Side-chain substitutions in a minibinder against a streptococcal LHH domain-containing protein

The starting design was a 79-residue minibinder with three helices, set against a largely helical surface of an LHH domain-containing protein from Streptococcus. All structures and outcomes described here were predicted by computation, and none was measured in an experiment.

The target sequence, possibly one domain of the protein, was: MIEGLKTVAEAVKPVVNEVGKRAIDAFEKPIDSDKRLEAASDNKTTFRYDGLSKPQEFLAQAQGFPKEIAKDIYNSQELKHYMDIGMRAVQFGQKENGEPRFCLIPKDLSFDRVVDSQGRTNAERLQSGLLPIKDGQPLEVHHIGQKNGGHYALLTKEEHIKNGNKEMLHKPGKSDVDHSLDFARDKRSITKVLMEEQV

The starting binder sequence was: MKRKYKKDFDFDPRDYDFDEDFAEAFKDLLAIIKEELEDPNSGLTEEEKEELREVLKKAAEGDYAGAIYLFFKFIRSVR

The two are predicted to dock like this:
Amino acid sequence: MIEGLKTVAEAVKPVVNEVGKRAIDAFEKPIDSDKRLEAASDNKTTFRYDGLSKPQEFLAQAQGFPKEIAKDIYNSQELKHYMDIGMRAVQFGQKENGEPRFCLIPKDLSFDRVVDSQGRTNAERLQSGLLPIKDGQPLEVHHIGQKNGGHYALLTKEEHIKNGNKEMLHKPGKSDVDHSLDFARDKRSITKVLMEEQV
Amino acid sequence: MKRKYKKDFDFDPRDYDFDEDFAEAFKDLLAIIKEELEDPNSGLTEEEKEELREVLKKAAEGDYAGAIYLFFKFIRSVR
Repeated sequence: MIEGLKTVAEAVKPVVNEVGKRAIDAFEKPIDSDKRLEAASDNKTTFRYDGLSKPQEFLAQAQGFPKEIAKDIYNSQELKHYMDIGMRAVQFGQKENGEPRFCLIPKDLSFDRVVDSQGRTNAERLQSGLLPIKDGQPLEVHHIGQKNGGHYALLTKEEHIKNGNKEMLHKPGKSDVDHSLDFARDKRSITKVLMEEQV
Repeated sequence: MKRKYKKDFDFDPRDYDFDEDFAEAFKDLLAIIKEELEDPNSGLTEEEKEELREVLKKAAEGDYAGAIYLFFKFIRSVR
């Protein structure tokens, strides 16, 4: 369904967003006592990578995140991060088994203001196959759940890598994600869908 | 041009298993809702507050799945 029903996109009200984040905290999975001691022993932020609880998955879906993305989110901090940015999902393709593939994008992207040093708008950047700029930074692709053939989030470098976000979004250890083969095709699909939404 | 979906949810709140861990989390959720309703500086409208009162009413009636459903509907309705 690509809708004829025109809906003005609603900004997430800050107070409702904060109630939602408090509800996410209420639904946290129990932590093993030994793991709790290790996390508190002496260092910086330690993240879980074992997924959302079932109530947290339902809460994510209530927030508009597709169930396919909710199942791949590593932890509640990641979910809250997408909520804080104010992200929405766009379907850009399908997996081999027919399941939809989604990309999260910021709701508040401007497509008609000049955003780069060449005088281009984000609409013009998309026409050239480039990802949009947000807050002066090109958006980067994050592989949600670090899975090939999965879902993406478009994040600034600040949102993706800095301020502890790298550790929040990336499970330690070896990643099997192949950035070279499927990414170019997926990027073209994403930019095409984004252009179609802005017409 | 265009692009959206219109359903309450792709899930049924009765899919929750109301075990002891969920019961504790649900009690915490109800406490959060009560705090918001009692906060004079809450940014909620009167309509939004009434929606949360209905959540508490369902919970008091023992209809926990209904309470969760209404809470999730509240969260979605203002997103």

Binder residues Phe9, Phe11 and Tyr16, in the N-terminal loop, lay against the target between Pro55 and Ala62. The binder's first helix ran past target Phe27, Arg22 and Val19, and its second offered a salt bridge to target Lys13. Its third helix spanned two stretches of the target, meeting Val16, Val19 and Ala23 in one and Phe58, Leu59, Ala62 and Gln63 in the other. Every substitution below was made in the binder, and each variant was built from and compared with the best design so far.

1. The first variant combined E35A and F72L. Binder Glu35 had formed a salt bridge with target Arg22, and binder Phe72 had rested on target Phe58, Leu59 and Ala62. The pair was predicted to be harmful and was dropped. The binder could no longer be placed reliably, perhaps through loss of the charge pair, the aromatic packing or both.

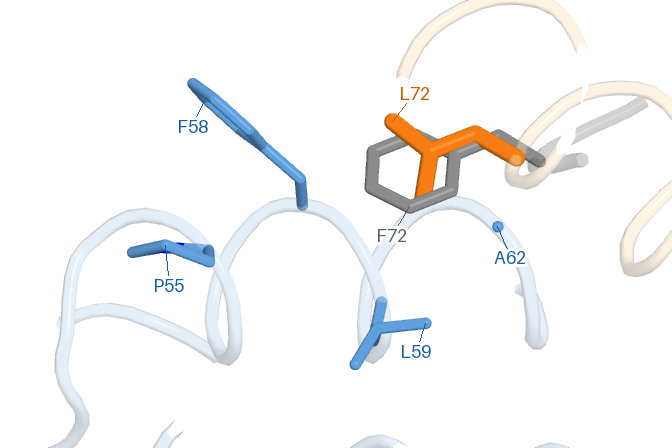
F72L is shown beside target Pro55, Phe58, Leu59 and Ala62, with the old side chain gray, the new one orange and target residues blue. In every panel, a dashed line is a polar contact in that particular model; the text goes by what most predictions agree on, which may be fewer bonds.

2. E48Q altered the salt-bridge partner of target Lys13, while R79Y replaced an arginine lying against target Gln63 and near the like charge of target Lys107. Together they were predicted to be harmless, with no gain, so the starting design stood. Binder Gln48 only grazed target Val16, whereas Tyr79 packed against target Asn17 and Gln63, hydrogen-bonded to Asn17 and made a backbone hydrogen bond with Lys107. These contacts may have offset the lost salt bridge.

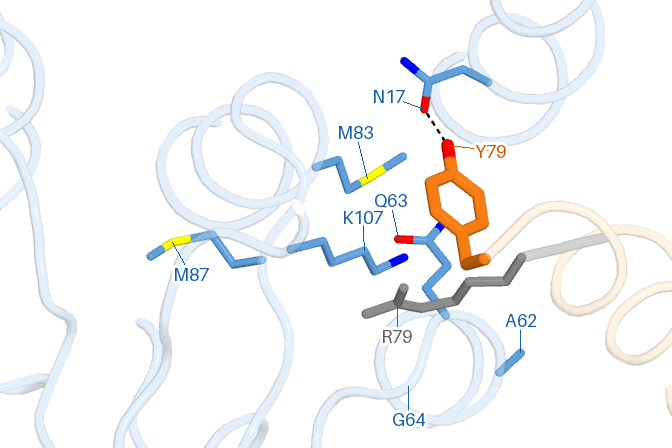
R79Y is shown with target residues including Asn17, Gln63 and Lys107.

3. Binder Ile75, in the third helix, had packed against target Gln63. Its replacement in I75D was predicted to be harmful, and no dependable pose emerged. A likely reason is the cost of putting a carboxylate, which prefers water, where a hydrocarbon side chain had met the target.

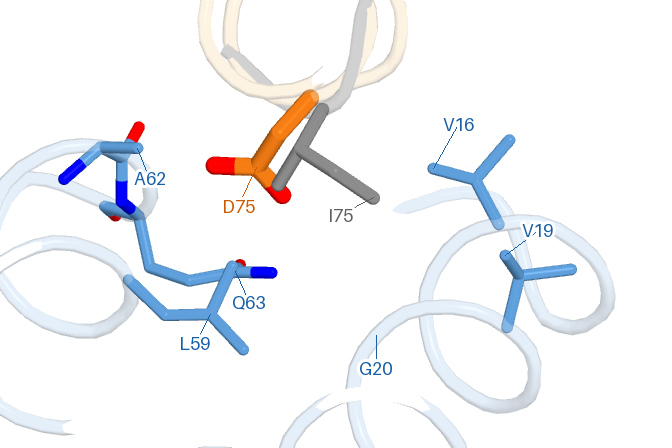
I75D is laid onto the earlier design's pose, near target Val16, Leu59, Ala62 and Gln63.

4. R79E reversed the charge of the binder's terminal side chain, which had touched target Gln63 close to Lys107. The change was predicted to be harmless but was not kept. The binder took a different pose in which Glu79 had no consistent partner, so the attraction to target Lys107 that its charge might suggest did not appear.

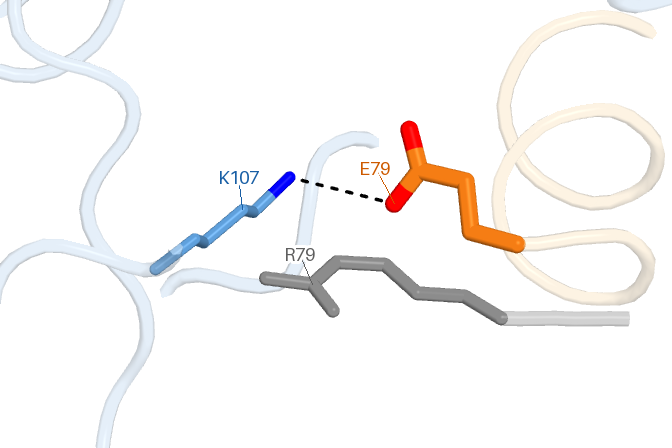
R79E is shown with target Lys107, the old binder laid onto the new pose.

5. F11I and Y16V changed two rings in the binder's loop: Phe11 had touched target Phe58 and Gln61, and Tyr16 had touched target Pro55 and Phe58. This combination was predicted to be harmful. The binder's placement became uncertain, possibly because the shorter, branched side chains could not cover target Phe58, although their separate effects were unresolved.

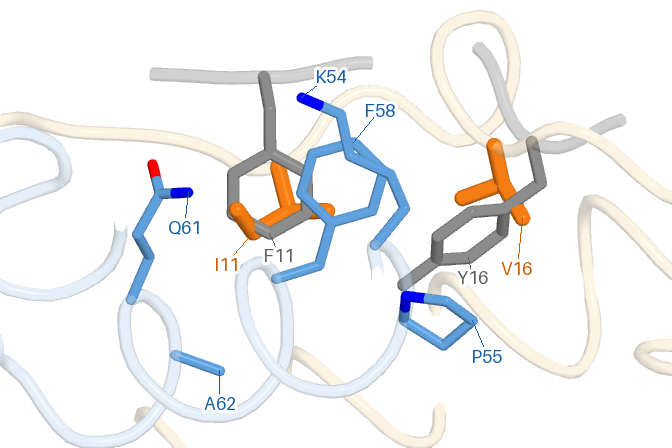
F11I and Y16V are laid onto the earlier design's pose, near target Pro55, Phe58 and Gln61.

6. I68M replaced a third-helix isoleucine that had no persistent contact with the target. It was predicted to be helpful, and this variant became the best design so far. Binder Met68 had no persistent contact either, so the contacts did not explain the gain.

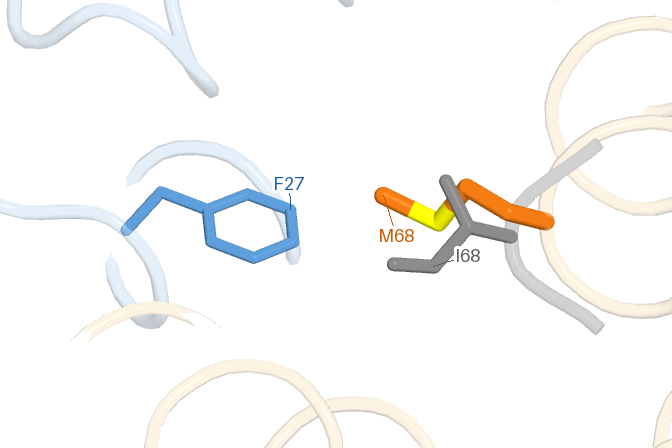
I68M is shown with target Phe27.

7. In the binder's first helix, Phe22 had lain against target Phe27 and Pro55. F22L was predicted to be very harmful, leaving no trustworthy arrangement of the complex. Since leucine is also hydrophobic, the reach and flat face of the ring were probably what suited it to these two partners.

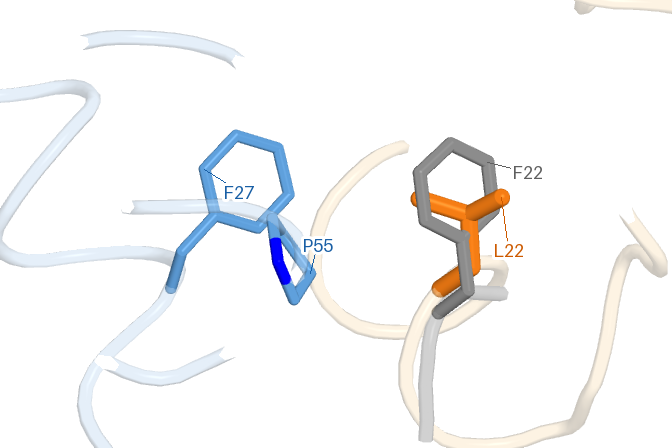
F22L is laid onto the earlier design's pose, beside target Phe27 and Pro55.

8. D28A and F74E came together. Binder Asp28 had only brushed target Ala26, while binder Phe74 had covered target Val16. The pair was predicted to be harmful, and the binder could not be positioned with confidence. A charge facing the nonpolar valine was a plausible cause, but neither substitution was tested alone.

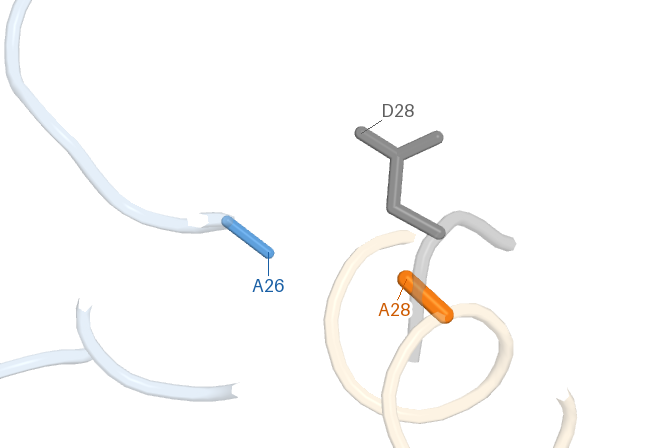
D28A is shown beside target Ala26.

9. V78N put an amide near the end of the third helix, where valine had packed against target Val16. Predicted to be helpful, it was carried forward with I68M. Binder Asn78 kept the Val16 contact, binder Ile75 gained target Ala62, and binder Arg79 hydrogen-bonded to the backbone of target Gln63. The benefit may have come from better seating of this helix end.

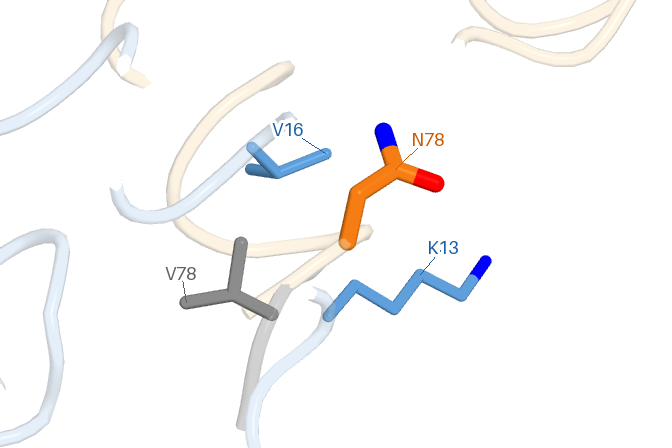
V78N is shown with target Lys13 and Val16, the old binder laid onto the new pose.

10. I75S replaced the isoleucine that now touched both target Ala62 and Gln63. The substitution was predicted to be very harmful. As with aspartate, no reliable pose was found, which suggested that losing nonpolar bulk was costly here even without an added charge.

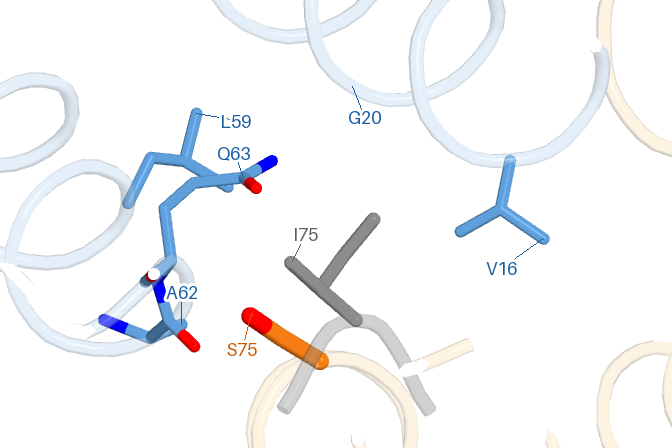
I75S is laid onto the earlier design's pose, near target Val16, Ala62 and Gln63.

11. In the best design so far, binder Tyr16 rested on target Lys54 and Phe58. Exchanging it in Y16K was predicted to be harmful. The new lysine made no lasting target contact, though binder Glu36 gained a salt bridge with target Arg22. Lost ring packing was the likely cause, perhaps compounded by repulsion from target Lys54.

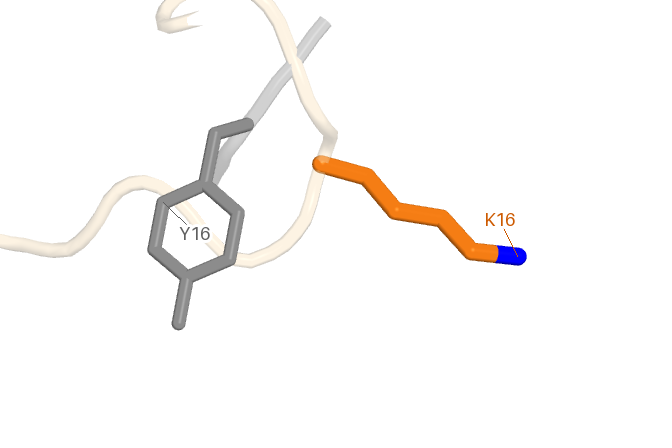
Y16K is shown with the old binder laid onto the new pose and no target residue near enough to draw.

12. E36N was paired with R79Y. Binder Glu36 had touched target Val19, while binder Arg79 had lain on target Gln63 and Gly64, near Lys107, and hydrogen-bonded to the Gln63 backbone. The pairing was predicted to be very harmful. Binder Asn36 merely skimmed target Val15 and Val19, and Tyr79 gave up the backbone bond for one to target Asn17, packing against Val16, Asn17 and Gln63. R79Y had been tolerated in variant 2, but with another partner and background, so either loss could have been responsible.

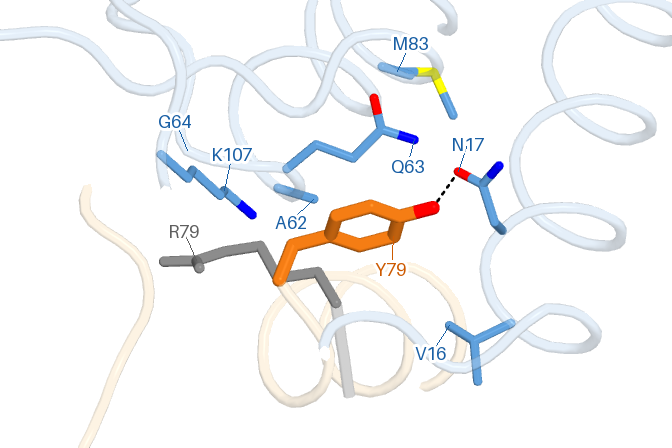
R79Y is shown with target residues including Val16, Asn17, Gln63 and Gly64.

13. I32A shortened a first-helix side chain that had packed against target Arg22. It was predicted to be very harmful. Binder Ala32 still touched that arginine, so the contacts alone did not account for the result; the smaller group may have buried less surface or supported the binder's fold less well.

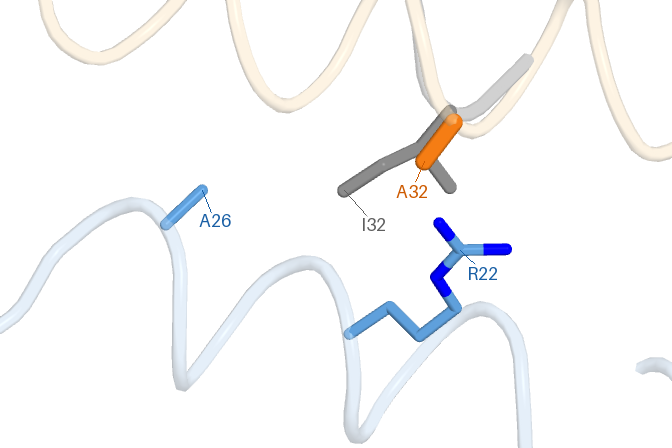
I32A is shown beside target Arg22 and Ala26.

14. A25S added a hydroxyl to a small first-helix residue lying against target Phe27. This was predicted to be helpful, and it joined I68M and V78N in the best design so far. Binder Ser25 preserved the packing and hydrogen-bonded to the backbone of target Ala26, apparently adding a polar anchor without crowding the ring.

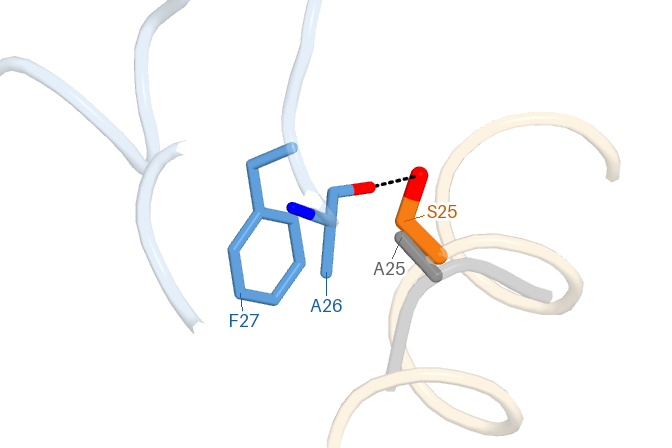
A25S is shown beside target Ala26 and Phe27.

15. F26L and F72V exchanged two binder phenylalanines: Phe26 had scarcely reached target Phe27, and Phe72 had rested on target Phe58 and Leu59. The two were predicted to be helpful together, and both were kept. In a shifted pose, binder Val72 met target Phe58 and Ala62, binder Pro13 reached target Phe58, and binder Met68 reached target Pro55 and Leu59, while binder Arg79 lost its bond to the target Gln63 backbone. Smaller side chains may have let neighbouring positions settle onto the target, but neither substitution could be credited alone.

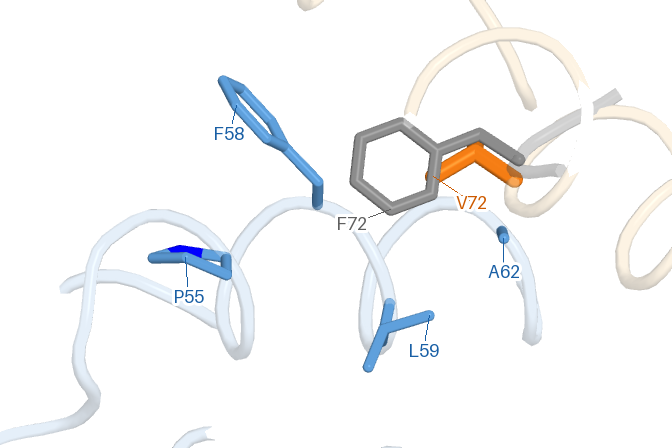
F72V is shown with target Pro55, Phe58, Leu59 and Ala62.

16. I75S was tried in this new background, where the isoleucine still touched target Ala62 and Gln63. Once again it was predicted to be very harmful. The serine kept only Ala62, and the pose moved. Binder Phe18 lost target Phe58, binder Met68 lost target Pro55, and binder Arg79 lost a hydrogen bond to the target Ala62 backbone, although binder Glu36 gained a salt bridge to target Arg22. Isoleucine therefore seemed to steady the interface beyond its own contacts.

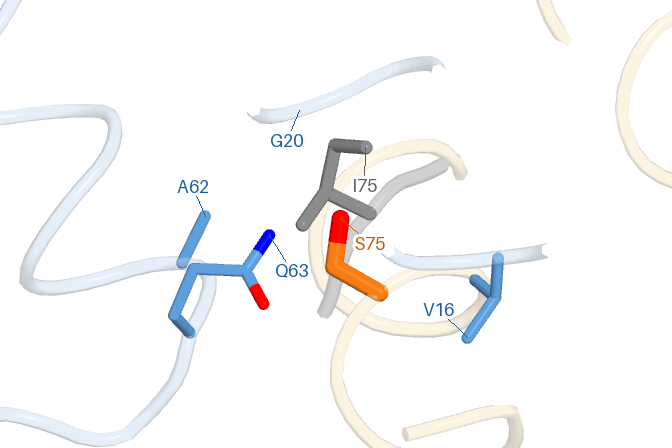
I75S is shown with target Val16, Gly20, Ala62 and Gln63.

17. E48Q was combined with F71Y. Binder Glu48 had by now only marginal contact with target Val12 and Val16, whereas binder Phe71 sat on target Val19, Ala23 and Leu59. The combination was predicted to be very harmful. Binder Gln48 grazed target Val16, and Tyr71 kept target Ala23 and Leu59 but lost Val19. New polar links from binder Glu36 to target Arg22 and binder Arg79 to the target Gln63 backbone did not compensate. The added hydroxyl may have fitted poorly among nonpolar neighbours.

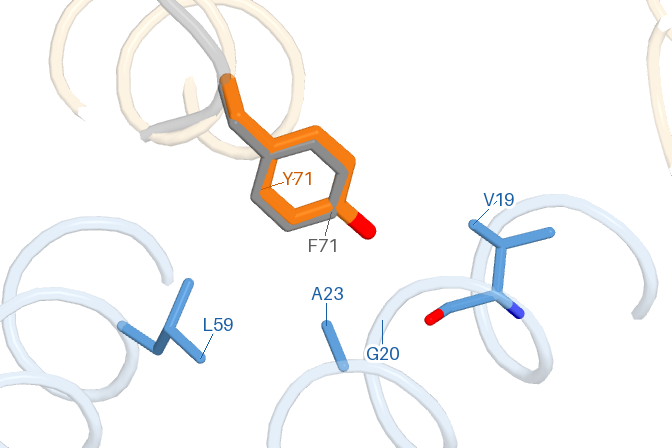
F71Y is shown with target Val19, Gly20, Ala23 and Leu59.

18. F71Y was then made alone, on the ring that lay against target Val19, Ala23 and Leu59. It was predicted to be very harmful by itself. The pose shifted, leaving Tyr71 in only glancing contact with target Val19, Gly20 and Leu59. Despite some new packing elsewhere, binder Phe22 and Met68 lost target Phe27, and binder Ser25 lost its hydrogen bond. The site probably offered the hydroxyl neither room nor a bonding partner.

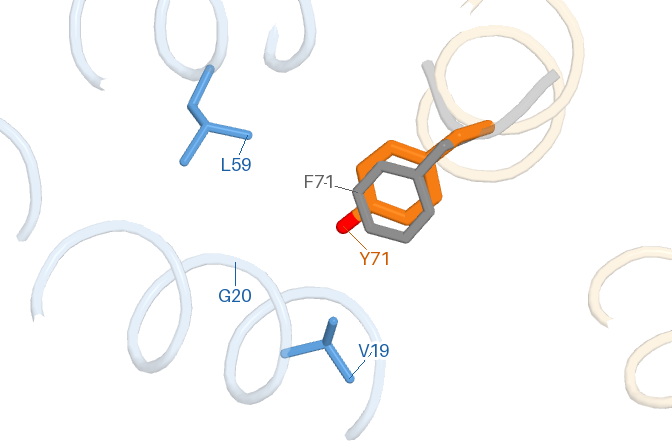
F71Y is shown with target Val19, Gly20 and Leu59, the old binder laid onto the new pose.

The best design overall was variant 15, carrying A25S, F26L, I68M, F72V and V78N. It was predicted to be far better than the starting design, and its interface was modelled with confidence.

Its sequence was: MKRKYKKDFDFDPRDYDFDEDFAESLKDLLAIIKEELEDPNSGLTEEEKEELREVLKKAAEGDYAGAMYLFVKFIRSNR

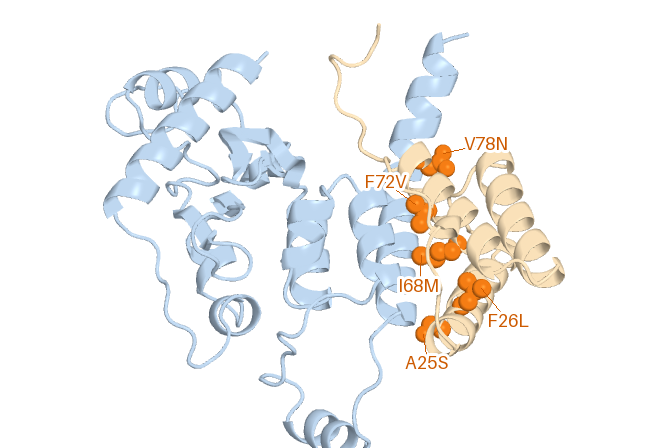
The whole final complex is shown with the target pale blue, the binder pale orange and the side chains that differ from the start as orange spheres.

Taken together, the predictions favored a closely fitted, mostly nonpolar interface. The clearest preferences, each supported by a single substitution, were binder Phe22 against target Phe27 and Pro55, binder Ile32 against target Arg22, binder Phe71 against target Val19, Ala23 and Leu59, and binder Ile75 against target Ala62 and Gln63. In the binder's loop, the ring of Tyr16 was preferred to lysine beside target Lys54 and Phe58.

Around these anchors, the predictions favored small polar residues at binder positions 25 and 78, with serine reaching the target backbone and asparagine lying on target Val16. They also favored methionine at 68 and, as a pair, leucine at 26 with valine at 72. Binder position 79 tolerated a charge reversal in the starting design. The changes to avoid were shrinking the side chain at 22 or 32, placing a small polar or charged residue at 75, adding a hydroxyl to the ring at 71, and removing the loop rings at 11 and 16 together. Where such packing was disturbed, salt bridges or hydrogen bonds gained elsewhere did not make up the predicted loss.